# A nanobody against the helical surface of the ATP synthase epsilon chain

The nanobody studied here covers two helices, and the short loop joining them, on the ATP synthase epsilon chain of *Acidobacterium capsulatum*. This surface combines exposed aromatic and aliphatic side chains with acidic ones. All structures and binding effects described here are computed, and none has been measured.

Target sequence: MAEKKQIQVRLVTPDRILLDVMADAVEVPSKAGYFEAIHGHAPVLAQLWPGEVKVHGATGEGAGQRFLVARGFAEVLPERVTILAEVATTPDKVNHTAAEGLKQHGEELWQQAGDDASKYDAALESIAEAEMLLGSHAQHE

Starting nanobody: EVQLVESGGGLVQAGGSLRLSCVASGIIISKDFMAWYRQPPGNERDWVATIYSEYTNYADSVKGRFTVSRDNAKNTLYLQMNSLEPEDTATYYCWDRKRKIWGQGTLVTVSS

The predicted pose of the binder on its target:
């Protein structure tokens, strides 16, 4: 019988690798909702939605850290998940003033969108990112 | 069968009010990106209002007079139209972005 195997989880920004661990599972925030990947998951390329990458059963450095991500993709393979994020931070590093500015920017885009669906998409993603950042200490309590 | 059905249109005097309904069947529209459009007689279909989650937006010509809302328990989108003007005369359509479907429309006629 096959033993339970871990999956490699990498979180990468344009500048550096922020997380590279073996884990039992990872929950990924995608445009279609959160999904969970374990070893053996069918290949998937998913567009990220602002949210938290939740890593389960990892040991070593970074195992307890919470990563907030936005704007990018998750490449899921049977043995590895690579999360390519333009934004990746931890709750303790959030600049709340910058996050409020991002929220205002998103609301301005919303007001300008009229019937342009792509402008609504951009506005909603900007607002979601800002609200994730502003609510990182009070999420789902 | 997936469809949107508008109702609540009719003849109303200027300054009056109407509430339009858009009932969704075969789908759940909770928090979805939905919009109201209108087509005045002999003219193109114009955007009126958008709702997505709790966010709303309105065309300048209806801002302050029209309110879009949603009742998730009834799977229904509403457009409250106050202070109606003759220029508001049109067939009103609801639109679901996710599925790219339109309702059949409901006619609103505003008389002087």
């Amino acid at each position: 019988m096959a033993e339970k195997k871990q999956i490699q989880v990498r979180l990468v920004t344009p500048d550096r690798i922020l997380l590279d661990v073996m884990a039992d599972a990872v929950e990924v925030p995608s445009k279609a909702g959160y999904f969970e990947a374990i070893h053996g998951h069918a290949p998937v390329l998913a567009q990220l939605w602002p949210g938290e990458v939740k890593v389960h059963g990892a040991t070593g450095e970074g195992a307890g850290q919470r990563f907030l991500v936005a704007r990018g993709f998750a490449e899921v393979l049977p043995e590895r998940v690579t999360i390519l994020a333009e934004v990746a931070t931890t709750p303790d590093k959030v600049n709340h003033t910058a996050a409020e500015g991002l929220k205002q920017h998103g609301e301005e885009l919303w007001q300008q969108a009229g019937d342009d669906a792509s402008k609504y998409d951009a506005a909603l993603e900007s607002i979601a990112e800002a609200e994730m950042l502003l609510g990182s200490h009070a999420q789902h309590e | 069968e997936v469809q949107l059905v508008e109702s609540g249109g009719g003849l109303v005097q200027a300054g009056g009010s109407l509430r339009l309904s858009c009932v969704a069947s075969g789908i759940i529209i909770s928090k979805d990106f939905m919009a109201w459009y209108r087509q005045p007689p002999g003219n193109e279909r114009d955007w009126v209002a958008t709702i997505y989650s709790e966010y709303t937006n309105y065309a300048d010509s209806v801002k302050g007079r029209f309110t879009v809302s949603r009742d998730n328990a009834k799977n229904t989108l509403y457009l409250q139209m106050n202070s109606l003007e003759p220029e508001d005369t049109a067939t009103y359509y609801c639109w679901d972005r996710k599925r790219k479907i339109w309702g059949q429309g409901t006619l609103v006629t505003v008389s002087s």

Residues are numbered sequentially along each chain, without an antibody numbering scheme. Each round edits the reference, the best design so far, and is compared with it.

At the outset, CDR2 supplies most of the interface. The binder's T50, Y52, Y55 and N57 pack around the target's W110, while T56 hydrogen-bonds to it through the backbone. The binder's F33, in CDR1, rests on the target's Y120, framework residue W47 covers the target's G114 and D115, and R97, in CDR3, forms a salt bridge with the target's D121.

## CDR2 alongside the target's W110

Carrying Y55M and N57S in round 1, the binder is predicted to bind much like the reference, which stays in place. Methionine keeps the tyrosine's packing on the target's W110 and I127 but loses its hydrogen bond to E131. Serine only packs on the target's Y120, whereas asparagine hydrogen-bonds to that residue and to the backbone of W110 and Q111, packing on both. The contacts do not explain why these losses are tolerated.

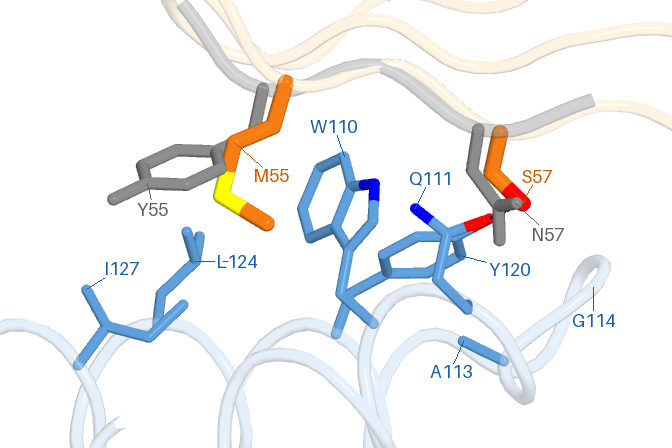
Y55M and N57S near the target's W110, Q111, Y120 and I127, with old side chains in gray, new ones in orange and target residues in blue. Only one of the repeated predictions is pictured each time, with dashes for its possible hydrogen bonds; the text counts only contacts that most of the models share.

In round 2, Y55N with N57A is likely a setback for predicted binding. The variant has no reliable pose, so its contacts are unknown. Asparagine offers less nonpolar surface than tyrosine, and alanine has no side-chain hydrogen-bonding groups; either change could be responsible.

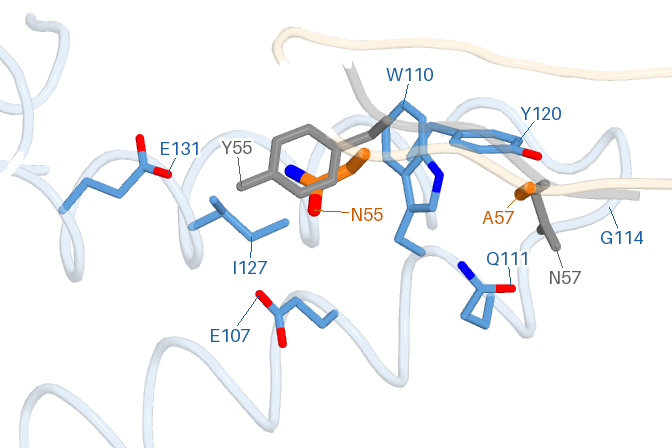
Y55N and N57A near the target's W110, Q111, Y120 and I127.

Round 3 tests N57D alone, and the modelled result is that it binds the target far worse. No dependable pose emerges. Aspartate resembles asparagine in shape but replaces a hydrogen-bond donor with a negative charge, plausibly a poor match for the target's backbone carbonyls.

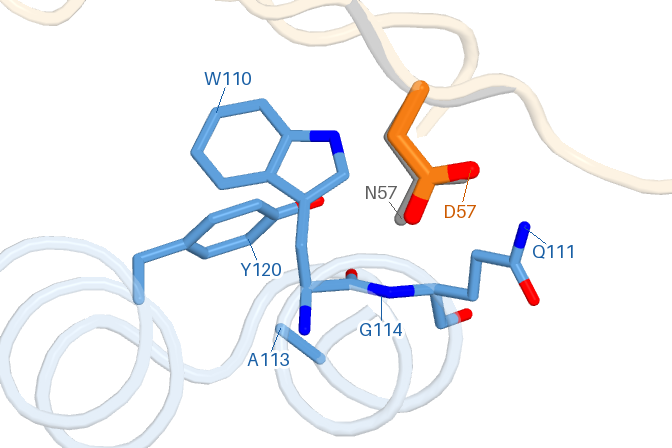
N57D laid onto the reference pose, beside the target's W110, Q111 and Y120.

## The helical face and its backbone edge

Round 4 examines F33L, and the result is a predicted gain over the reference. Phenylalanine at this CDR1 position packs only on the target's Y120, while leucine also reaches W110 and L124. The smaller, branched side chain may fit better among the three. F33L is carried forward. In this new reference, the binder's Y55 hydrogen-bonds to the target's E107 instead of E131, and N57 no longer contacts Q111.

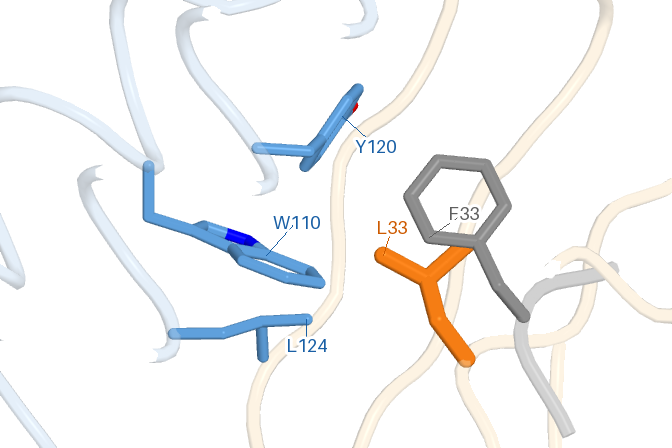
F33L among the target's W110, Y120 and L124.

Y55F with N57D, in round 5, appears to impair predicted binding severely. The pose is too uncertain to interpret. Phenylalanine lacks the hydroxyl that bonds to the target's E107, but N57D alone already produces a large loss, so little can be concluded about Y55F.

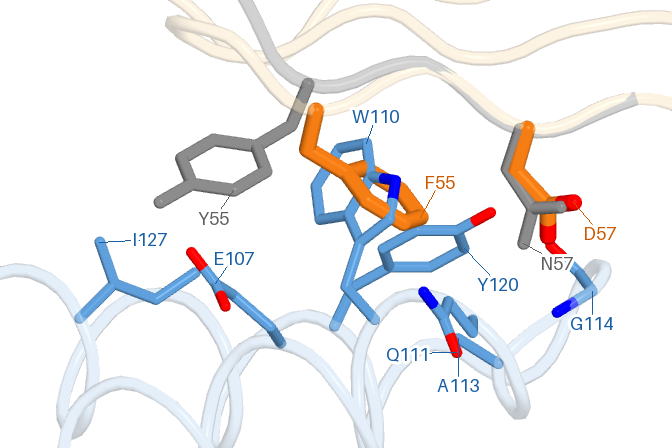
Y55F and N57D laid onto the reference pose, near the target's E107, W110, Y120 and I127.

N57I, in round 6, merits attention because it sharply weakens modelled binding. Again the binder cannot be placed reliably. Isoleucine cannot reproduce the hydrogen bonds to the target's W110 backbone and Y120. Given the tolerance of serine in round 1, the site seems to accept a small, neutral polar group more readily than an acidic or bulky nonpolar one.

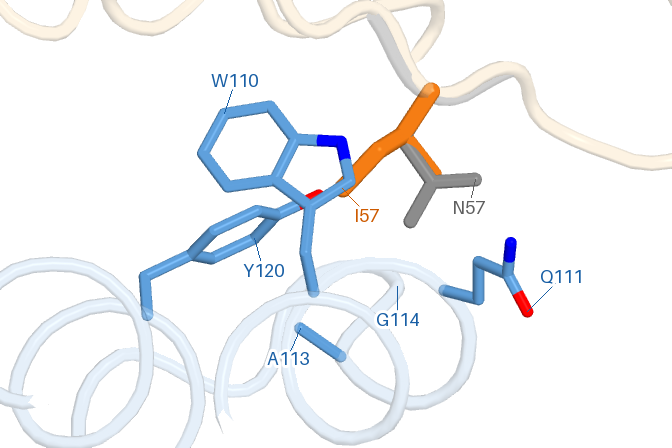
N57I laid onto the reference pose, beside the target's W110, Q111 and Y120.

With T50M and I51V in round 7, the binder is expected to bind better than the reference. Methionine keeps the packing on the target's W110 and Y120 while giving up threonine's hydrogen bond to Y120, on which the binder's N57 now also packs. Position 51 only grazes W110, before and after. A longer nonpolar side chain may suit the two rings, although neither edit is tested alone. Both are carried forward.

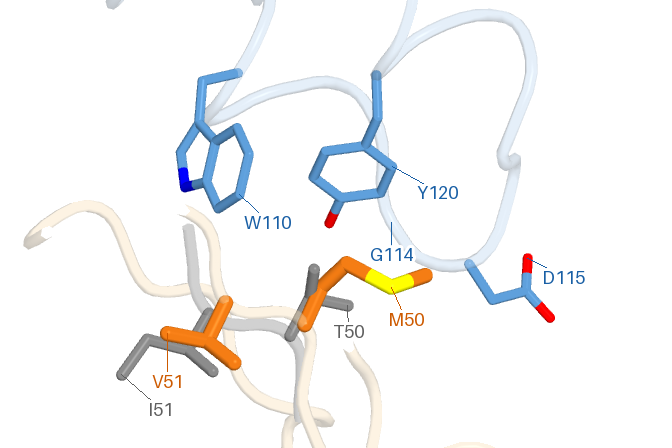
T50M and I51V near the target's W110 and Y120.

In round 8, Y52W is likely an improvement, according to the prediction. Tryptophan retains the tyrosine's packing on the target's W110 and L124 and extends it to I127. The larger ring presumably covers more of this hydrophobic patch, and it joins the reference.

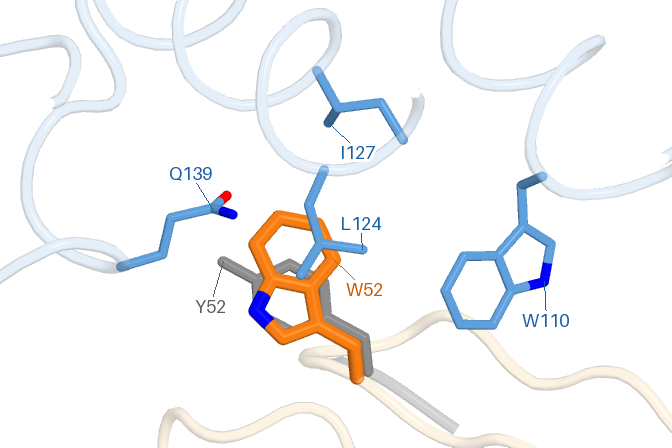
Y52W against the target's W110, L124 and I127.

## The acidic rim and the patch it borders

Round 9 introduces R97H in CDR3, and the variant is predicted to bind about as well as the reference. Arginine packs on the target's A117 and forms a salt bridge with D121; histidine makes only a hydrogen bond to D121. The binder's N57 also stops packing on the target's Y120. A polar partner for D121 may therefore suffice without a full charge. The reference keeps R97.

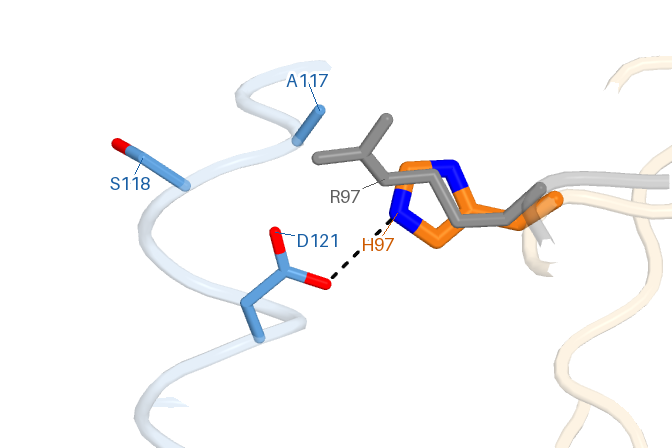
R97H near the target's A117 and D121.

For N57D with R97K, examined in round 10, the result is a large loss in computed binding. No trustworthy pose is obtained. Lysine preserves the positive charge, and every variant containing D57 fares far worse, so the aspartate is the likelier cause.

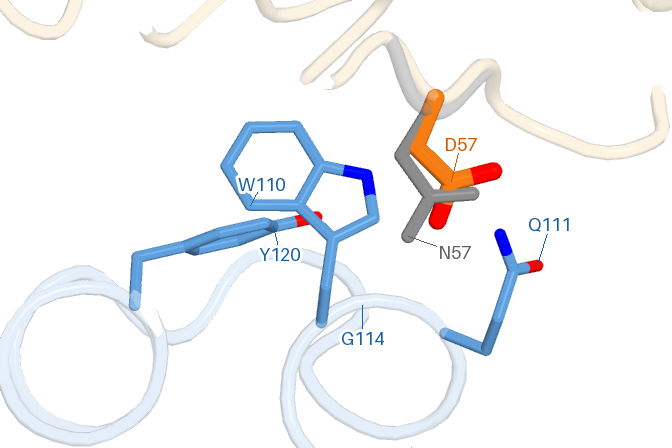
N57D laid onto the reference pose, near the target's W110, Q111 and Y120.

Y55K, in round 11, appears to impair binding in the model. Tyrosine hydrogen-bonds to the target's E107 and packs on E107, W110 and I127. Lysine forms a salt bridge with E107 and still packs on the other two, but the binder's M50 loses contact with W110. The charge pair apparently does not compensate for the ring.

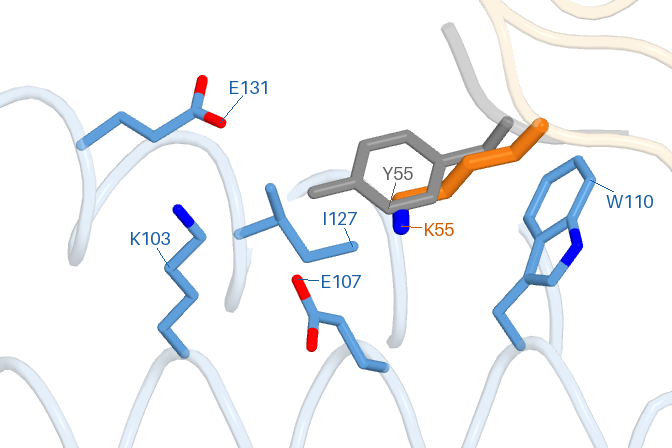
Y55K near the target's E107, W110 and I127.

Round 12 is instructive because its edit, Y55L, lowers predicted binding. Leucine packs only on the target's W110, losing both E107 and I127. It is probably too short to span the surface that tyrosine covers.

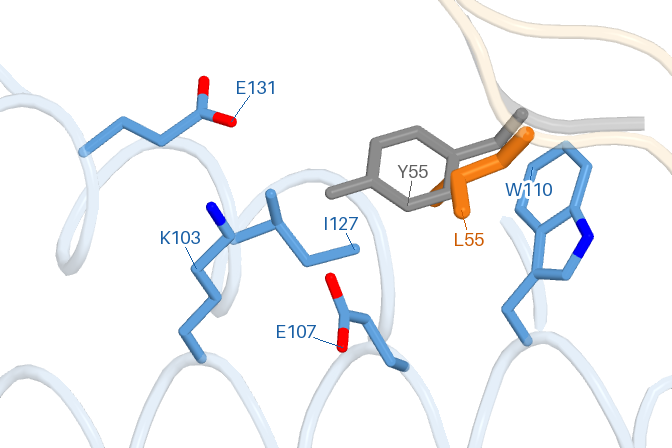
Y55L near the target's E107, W110 and I127.

Carrying Y55M alone in round 13, the binder is predicted to bind worse than the reference. Methionine reaches all three of tyrosine's packing partners but loses the hydrogen bond to the target's E107, and the binder's M50 again loses contact with W110. Tyrosine's combination of ring and hydroxyl seems preferred here. The parity in round 1 involves a different reference and an accompanying edit, so this preference may depend on context.

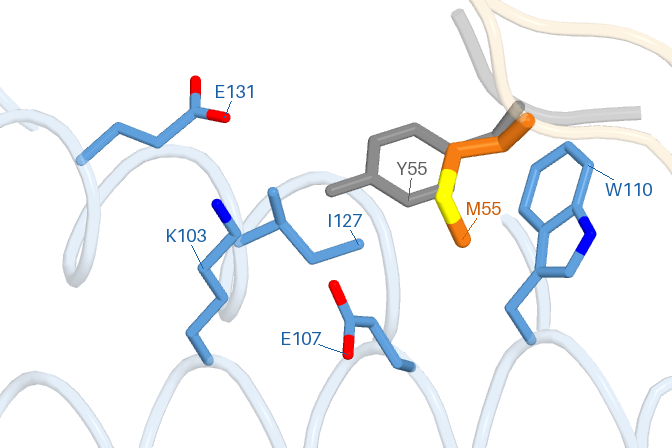
Y55M near the target's E107, W110 and I127.

In round 14, M50T with W52Y restores two starting residues and is likely a step back in predicted binding. Threonine regains its hydrogen bond to the target's Y120, but tyrosine does not reach I127, and the binder's N57 stops packing on Y120. Together with rounds 7 and 8, this suggests that nonpolar coverage outweighs that hydrogen bond.

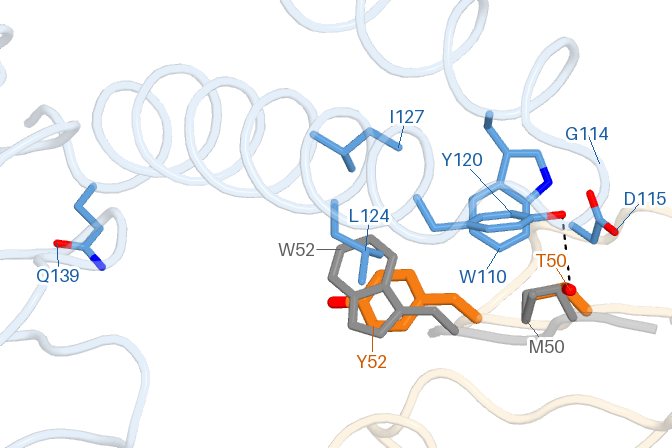
M50T and W52Y near the target's W110, Y120, L124 and I127.

Round 15 pairs S53K with R97K, and the variant is computed to bind the target better. Serine at position 53 in CDR2 has no consistent contact, whereas lysine forms a salt bridge with the target's E131. K97 preserves arginine's contacts with the target's A117 and D121. Elsewhere in the binder, M50 gains packing on A117, N57 loses packing on Y120, and E54 comes close to the like-charged E131. The new salt bridge is a plausible source of the gain, though the edits are not separated. Both are retained.

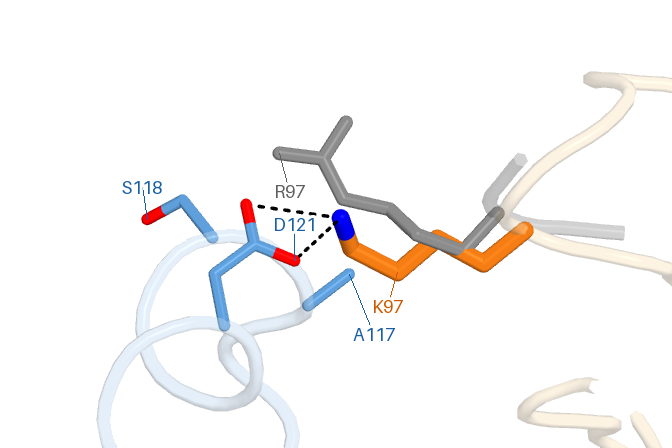
R97K near the target's A117 and D121.

## The interface as a whole

The best design overall carries F33L, T50M, I51V, Y52W, S53K and R97K. It is predicted to bind far better than the starting nanobody, and its interface is modelled with confidence.

Final nanobody: EVQLVESGGGLVQAGGSLRLSCVASGIIISKDLMAWYRQPPGNERDWVAMVWKEYTNYADSVKGRFTVSRDNAKNTLYLQMNSLEPEDTATYYCWDKKRKIWGQGTLVTVSS

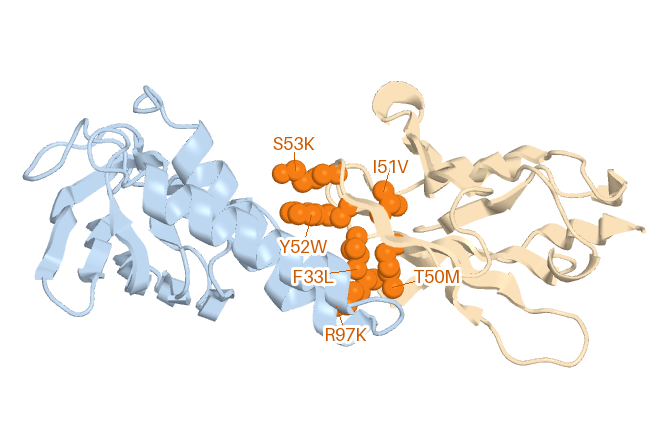
The whole final complex, with the target in pale blue, the binder in pale orange and side chains that differ from the start as orange spheres.

The predictions favor close nonpolar coverage of the target's W110, Y120, L124 and I127, supplied by leucine at binder position 33, methionine at 50 and tryptophan at 52. The binder's W47 and W95, neither of them varied, cover the target's loop and A117 respectively. Around the rim, the models favor tyrosine at 55 for the target's E107, lysine at 53 for E131, and a basic or hydrogen-bonding residue at 97 for D121, although the support for M50 and K53 comes from paired edits. Position 57 is best kept small, neutral and polar, with asparagine bonding to the target's W110 backbone and Y120. The predictions argue against lysine, leucine or methionine at 55 in the improved interface, and most strongly against aspartate or isoleucine at 57.